# Reshaping a minibinder against the MPN domain of M6_Spy0838

The binder covers a mostly helical patch of its target, where nonpolar side chains sit among charged ones and short loops border the helices. The target is the MPN domain of UPF0758 protein M6_Spy0838 from Streptococcus pyogenes serotype M6. All structures and outcomes here come from computation, not experiment.

Target sequence: SVLTSVQVAEKMMAALGDKKQEHLVVLYLDNQNRIIEEKTIFIGTVRRSLAEPREILYYACKNMATSLIVIHNHPSGNIEPSSNDYCFTEKIKRSCEDLGIICLDHIIVSYKDYYSFREKSTL

Starting minibinder, 68 residues: MPPTLVEFRKLAAAIIKEGGDDEQALRDAKLVLRAAGIIPSEDPEADAEEIRRMYREHKAERRRRARQ

This is the structural model for those sequences.
Amino acid sequence: SVLTSVQVAEKMMAALGDKKQEHLVVLYLDNQNRIIEEKTIFIGTVRRSLAEPREILYYACKNMATSLIVIHNHPSGNIEPSSNDYCFTEKIKRSCEDLGIICLDHIIVSYKDYYSFREKSTL
Amino acid sequence: MPPTLVEFRKLAAAIIKEGGDDEQALRDAKLVLRAAGIIPSEDPEADAEEIRRMYREHKAERRRRARQ
């Protein structure tokens, strides 16, 4: 079963959209595209460089994930990616590829909307 | 996932968690996964030889720490 960006975004808008702080959450999937683990990597304004690809990929290897989806919320409601969001996305994409893990998407959510890097052909 | 692939993934996870330098830890994990055939390799024999050296060093380090 293949998860669409819309399905993931709707789920995560419900879970994170009203949070007052940024949450970065990773969904880990097996080779049948089932979600096998959900990890909150950080909460707050911690820079993405501090939430290093190292931690995200540790859990991918530990949990035997073959793919993952990264989600974070913007409490402001503005779903447009920052320059830091673009840099982070590229770094995660490359690190995943290096370890044979597929980064399926990076999704930014708010209380009312979402942005998917995959839908915009950036992934 | 086949049992041998699980063991290689566990080794990669341990390297990622325990490695000192961030870039080195990811490079070592990549080497392990290449040697296991999980990701493509240009020279699998060379990769396997390098992983055996790295693994011996890792075991030696654990033994030194356990004695201290």
């Amino acid at each position: 079963s293949v998860l669409t960006s819309v399905q993931v975004a709707e789920k995560m808008m419900a879970a994170l959209g009203d949070k007052k702080q940024e949450h970065l959450v990773v969904l880990y999937l097996d080779n049948q595209n089932r979600i096998i683990e959900e990890k909150t990597i950080f909460i707050g304004t911690v820079r993405r460089s501090l939430a290093e690809p190292r931690e995200i990929l540790y859990y991918a290897c530990k949990n035997m994930a073959t793919s993952l989806i990264v989600i974070h919320n913007h409490p402001s409601g503005n779903i447009e990616p920052s320059s830091n969001d673009y840099c982070f996305t590229e770094k995660i994409k490359r690190s995943c590829e290096d370890l044979g893990i597929i980064c399926l998407d990076h999704i930014i959510v708010s209380y009312k909307d979402y942005y998917s890097f995959r839908e915009k052909s950036t992934l | 996932m086949p049992p041998t692939l699980v063991e290689f993934r566990k080794l990669a996870a341990a390297i990622i968690k325990e490695g000192g330098d961030d870039e080195q830890a990811l490079r070592d994990a990549k080497l392990v996964l290449r040697a296991a055939g999980i990701i493509p390799s240009e020279d699998p024999e060379a990769d396997a030889e390098e992983i055996r050296r790295m693994y011996r060093e890792h075991k030696a380090e654990r033994r030194r720490r356990a004695r201290q």

The binder's first helix lies along target M64, C61, K62 and Y58. The following loop hydrogen-bonds to target R54, and the second helix reaches target R54, D98 and L99. This is the initial running best, and changes carry forward only when they improve the prediction.

## Design 1: F8L, D28L and I39L

Binder F8 and D28 have no lasting target contact, while loop residue I39 grazes target D98, L99 and G100. Against the running best, the three leucines likely lose on binding. No reliable bound arrangement emerges, and this design alone cannot assign blame.

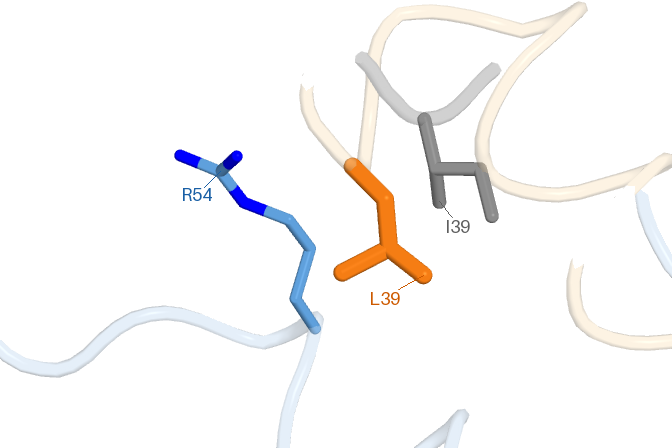
I39L and target R54, with the old binder overlaid on the new pose (old side chain gray, new one orange, target residues blue). Throughout, dashed lines are the polar contacts of just the one model drawn; some don't hold up in repeat predictions, and the text doesn't count them.

## Design 2: G19D

Binder G19, in the loop after the first helix, hydrogen-bonds to target R54 through its backbone. With G19D introduced, predicted affinity falls, and the binder's placement becomes uncertain. An acid near arginine looks attractive, but this turn may depend on glycine's flexibility.

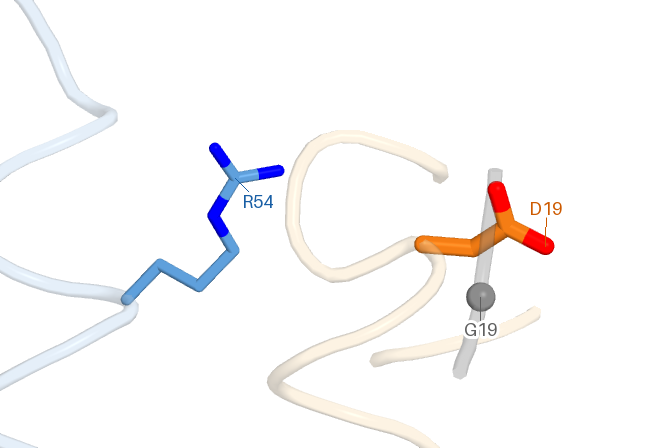
G19D beside target R54.

## Design 3: I39L

This time only binder I39 changes, where it brushes target D98, L99 and G100. I39L renders the binder less potent in predicted binding. The model finds no dependable pose, so contacts cannot explain the loss, though isoleucine's branching near the backbone might help shape the loop.

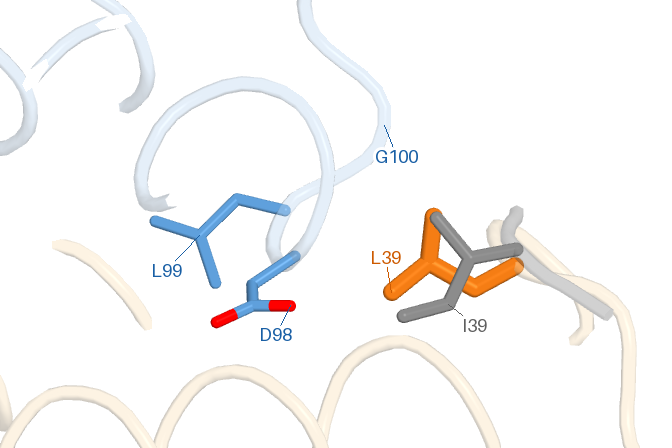
I39L with target D98, L99 and G100.

## Design 4: G19W and A29L

Binder G19 bonds to target R54, and A29 in the second helix just reaches target L99. Against the running best, the pair likely loses on binding. The complex is not modelled convincingly, and either larger side chain could be causing crowding.

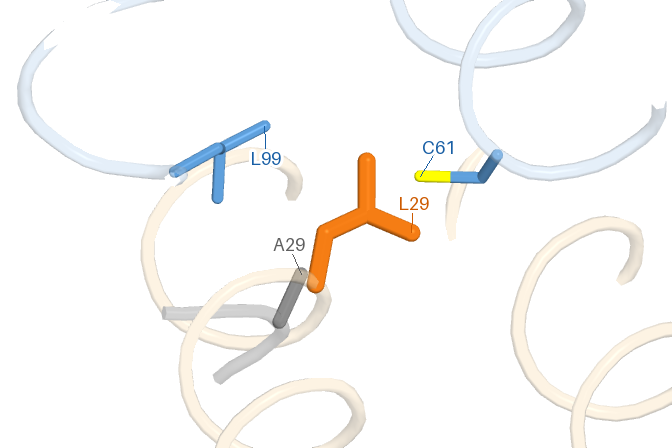
A29L with target C61 and L99.

## Design 5: R9H and D22L

Binder R9 rests on target C61 and M64 and hydrogen-bonds to the backbone of A65. Binder D22, in the second helix, forms a salt bridge with target R54 but sits near the like-charged E52. With both changes introduced, predicted affinity rises sharply, making this the running best.

H9 keeps contact with target M64, L22 lies against target P53 and R54, and binder L26 now meets target L57. Leucine plausibly relieves charge repulsion while covering the proline and the arginine's nonpolar stem, although this design does not separate the two changes.

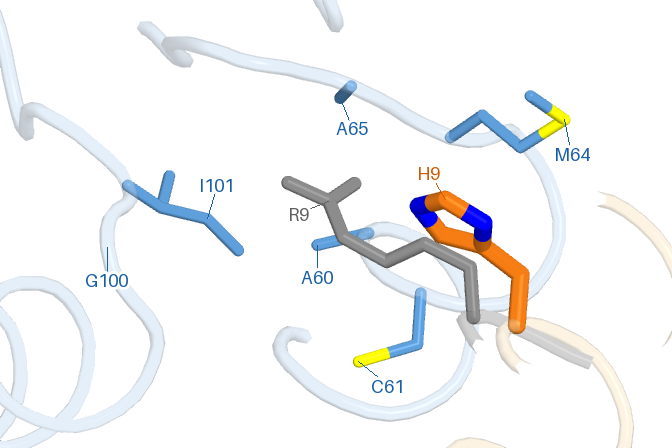
R9H with target A60, C61, M64, A65, G100 and I101.

## Design 6: G19A

In the running best, binder G19 only skims target R54. G19A renders the binder far less potent in predicted binding, with no trustworthy pose. Such a cost for one methyl group suggests that loop geometry matters here.

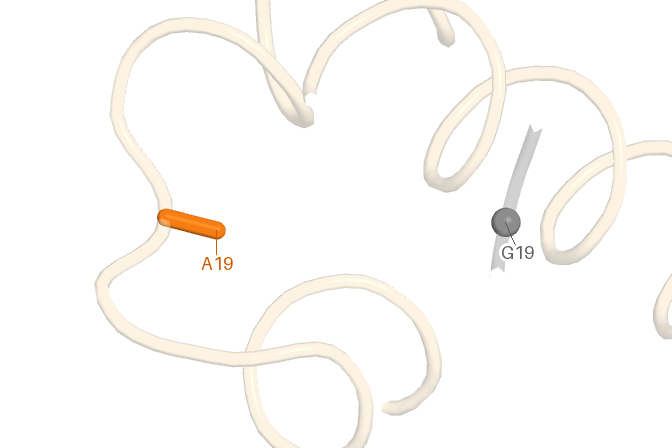
G19A, with the old binder overlaid on the new pose and no target residue near enough to draw.

## Design 7: F8L

Binder F8, in the first helix, makes no consistent target contact. Against the running best, F8L likely ties on binding, and it is not kept. L8 also stays off the target, which probably explains the tolerance. Elsewhere, binder I39 picks up target L99 and G100, while binder L22 loses P53.

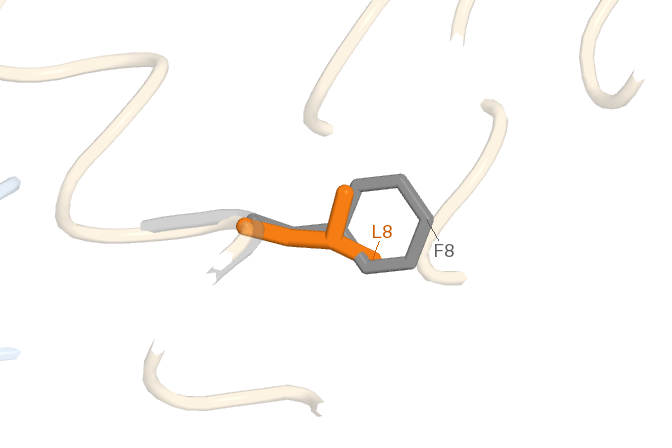
F8L, with no target residue near enough to draw.

## Design 8: P2K, G19A and H58F

Binder P2, near the N-terminus, and H58, in the third helix, do not engage the target, while G19 skims target R54. With these changes introduced, predicted affinity falls. A19 makes a backbone hydrogen bond to R54, the other two stay uninvolved, and binder L22 slips off target P53. G19A is the natural suspect, though the contacts do not explain why the loss is milder than with G19A alone.

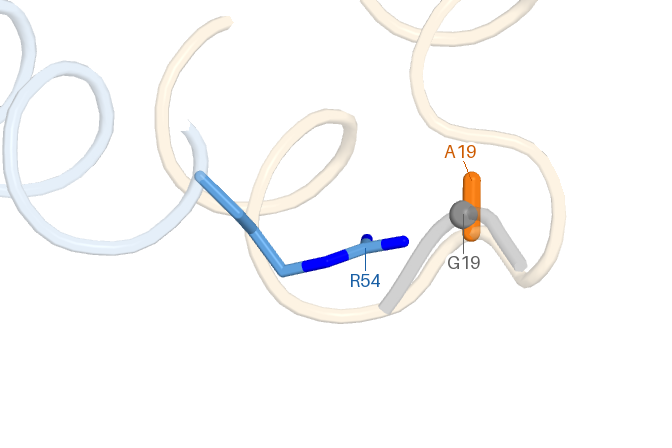
G19A beside target R54.

## Design 9: A12S and G20E

Binder A12 sits against target C61, and the backbone of binder G20 bonds to target R54. The pair is predicted to render the binder less potent. S12 still meets C61, but E20 hardly reaches R54. Binder L22 and L33 lose target P53 and L99 respectively, while binder I16 gains C61 and L99, and binder K17 pairs with target E55. The lost contacts may outweigh the gains, but neither change is isolated.

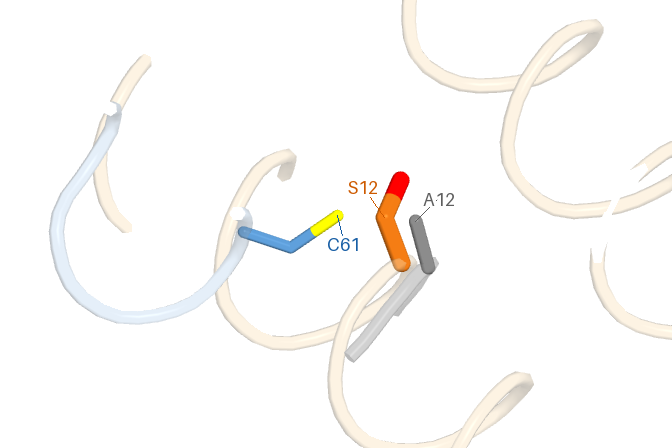
A12S beside target C61.

## Design 10: G20D

Binder G20 offers target R54 a backbone hydrogen bond. With G20D introduced, predicted affinity holds steady, so glycine stays. D20 preserves the bond, which may be why it is tolerated, and binder I39 gains contact with target L99.

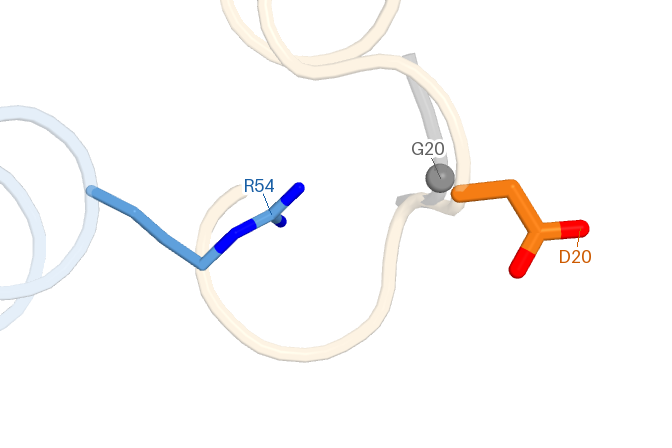
G20D beside target R54.

## Design 11: L22D

Binder L22, which covers target P53 and R54, reverts to aspartate. Against the running best, L22D likely loses on binding by a wide margin. The salt bridge to R54 returns, along with the close approach to target E52. Because H9 remains, this isolates the value of leucine: nonpolar contact apparently serves better than a salt bridge made beside another acid.

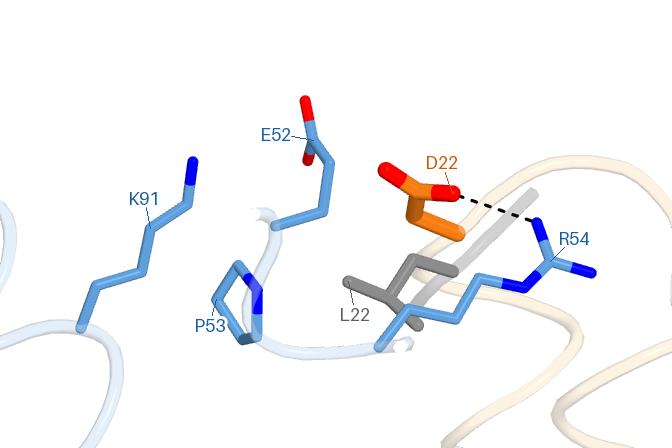
L22D with target E52, P53, R54 and K91.

## Design 12: P2K, L11F and G19A

Binder P2 and L11 have no regular target partners, and G19 lightly touches target R54. Together, the changes render the binder far less potent in predicted binding. No credible pose is found, as with G19A alone, so that change could account for the loss.

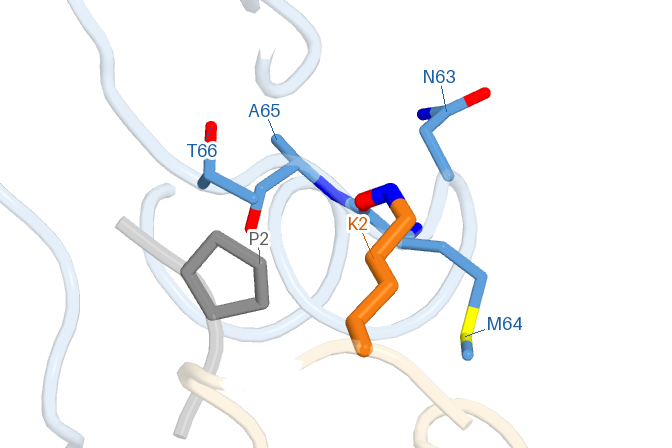
P2K with target N63, M64, A65 and T66, the old binder overlaid on the new pose.

## Design 13: V6E and G19A

Binder V6, in the first helix, grazes target M64, as G19 does target R54. With both changed, predicted affinity falls steeply. The binder's position is again unresolved, which fits a glycine preference at 19 and says little about V6E.

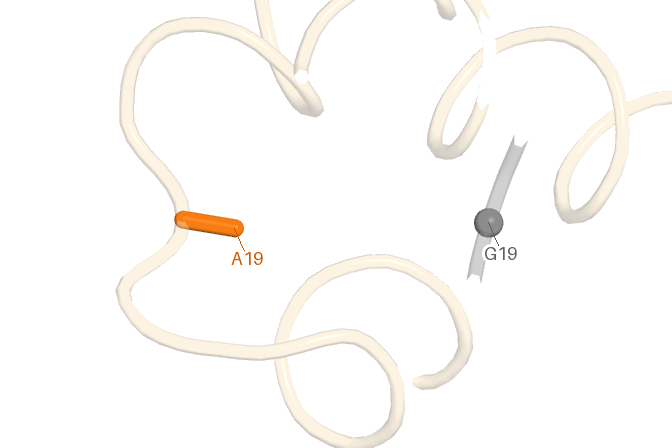
G19A, with the old binder overlaid on the new pose and no target residue within drawing range.

## Design 14: V6E, L11F and M54L

Binder V6 brushes target M64, while binder L11 in the first helix and M54 in the third make no lasting target contact. Against the running best, the trio likely wins on binding, and all three carry forward. E6 still only brushes M64, and the other two remain off the target. The contacts do not explain the gain, though altered packing within the binder is one possibility.

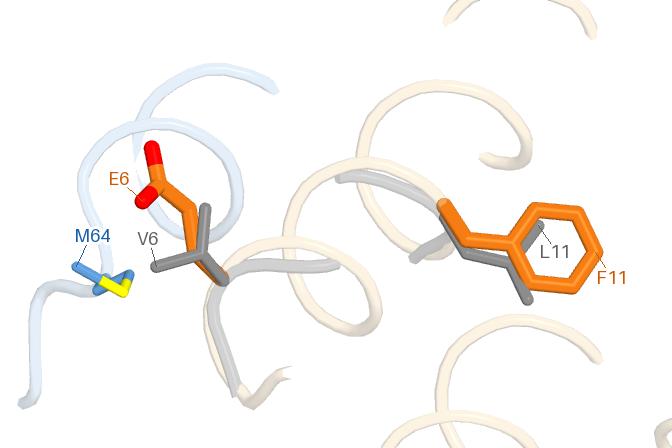
V6E and L11F with target M64.

## Design 15: H9F

In the running best, binder H9 lies against target C61 and M64. H9F renders the binder more potent in predicted binding and is kept. F9 has the same partners, and its nonpolar ring probably suits these sulfur-containing side chains better than histidine does. Binder L5 also gains target M64 and binder I16 gains L99, although binder A13 loses K62 and binder E23 approaches the like-charged D98.

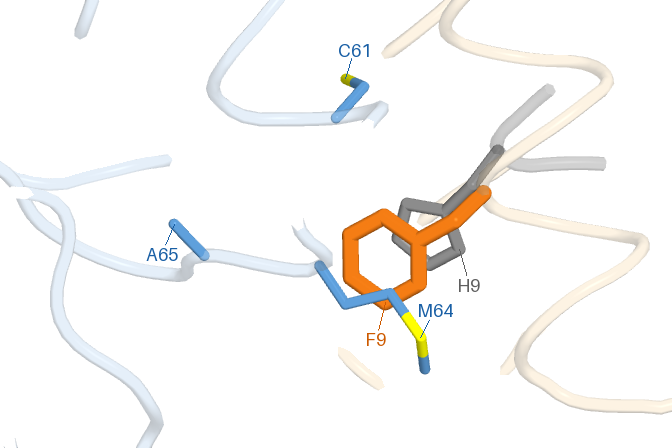
H9F with target C61, M64 and A65.

## Design 16: F8V, L22D and K30R

Binder F8 is off the interface, L22 covers target P53 and R54, and binder K30 rests on target L99 and G100. With these changes introduced, predicted affinity falls.

D22 forms salt bridges with target R54 and K91 but presses against E52. Binder R30 contacts target D98 and hydrogen-bonds to the backbones of E97 and D98. Meanwhile, binder E6 loses target M64, and binder A12 and A13 lose C61. L22D probably contributes, given its earlier result, but the other changes may too.

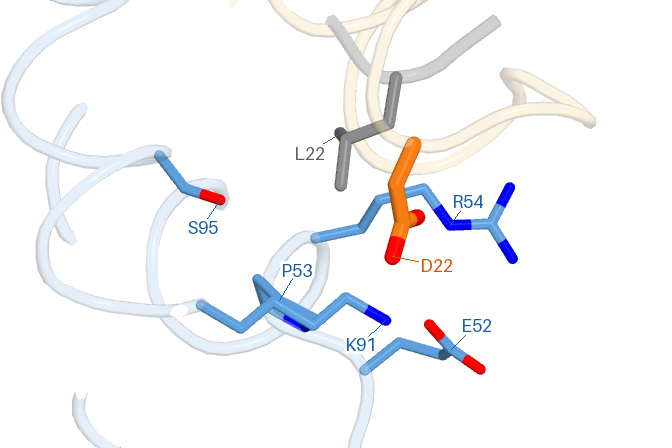
L22D with target E52, P53, R54, K91 and S95.

## Design 17: A13I

Binder A13, in the first helix, touches target Y58 and C61. Against the running best, A13I likely loses heavily on binding. No reliable complex results, suggesting that the helices approach too closely here to admit a branched side chain.

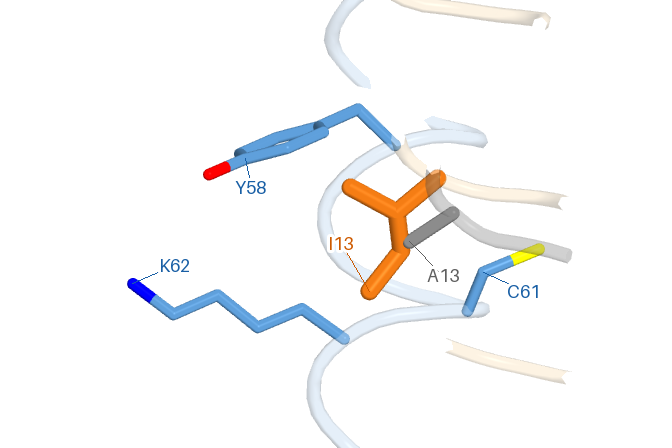
A13I with target Y58, C61 and K62.

## The overall best

Design 15 is the overall best, with far stronger predicted binding than the start and a confidently modelled interface. Relative to the start, it carries V6E, R9F, L11F, D22L and M54L.

Final sequence: MPPTLEEFFKFAAAIIKEGGDLEQALRDAKLVLRAAGIIPSEDPEADAEEIRRLYREHKAERRRRARQ

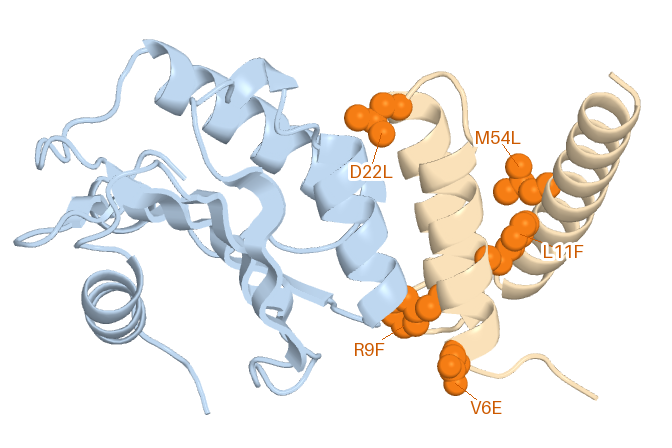
The whole final complex, with the target pale blue, the binder pale orange and side chains that differ from the start as orange spheres.

## What this target wants

The predictions favor a largely nonpolar binder face. The clearest preferences are leucine at binder position 22, over target P53 and R54, and phenylalanine at 9, against target C61 and M64. Binder I16 and L26 cover target L57 and L99, binder L33 also meets L99, and binder R27 pairs with target D98, though none of these four is tested directly.

Small residues are favored at binder 13, where alanine faces target Y58 and C61, and at 19, where glycine beats every design that replaces it. Binder position 20 accepts glycine or aspartate, both of which keep the backbone bond to target R54. Binder E6, F11 and L54 are supported only as a group.

The predictions argue against bulk at binder 13, a side chain at 19, leucine at 39, and aspartate at 22 beside target E52, even when it gains salt bridges.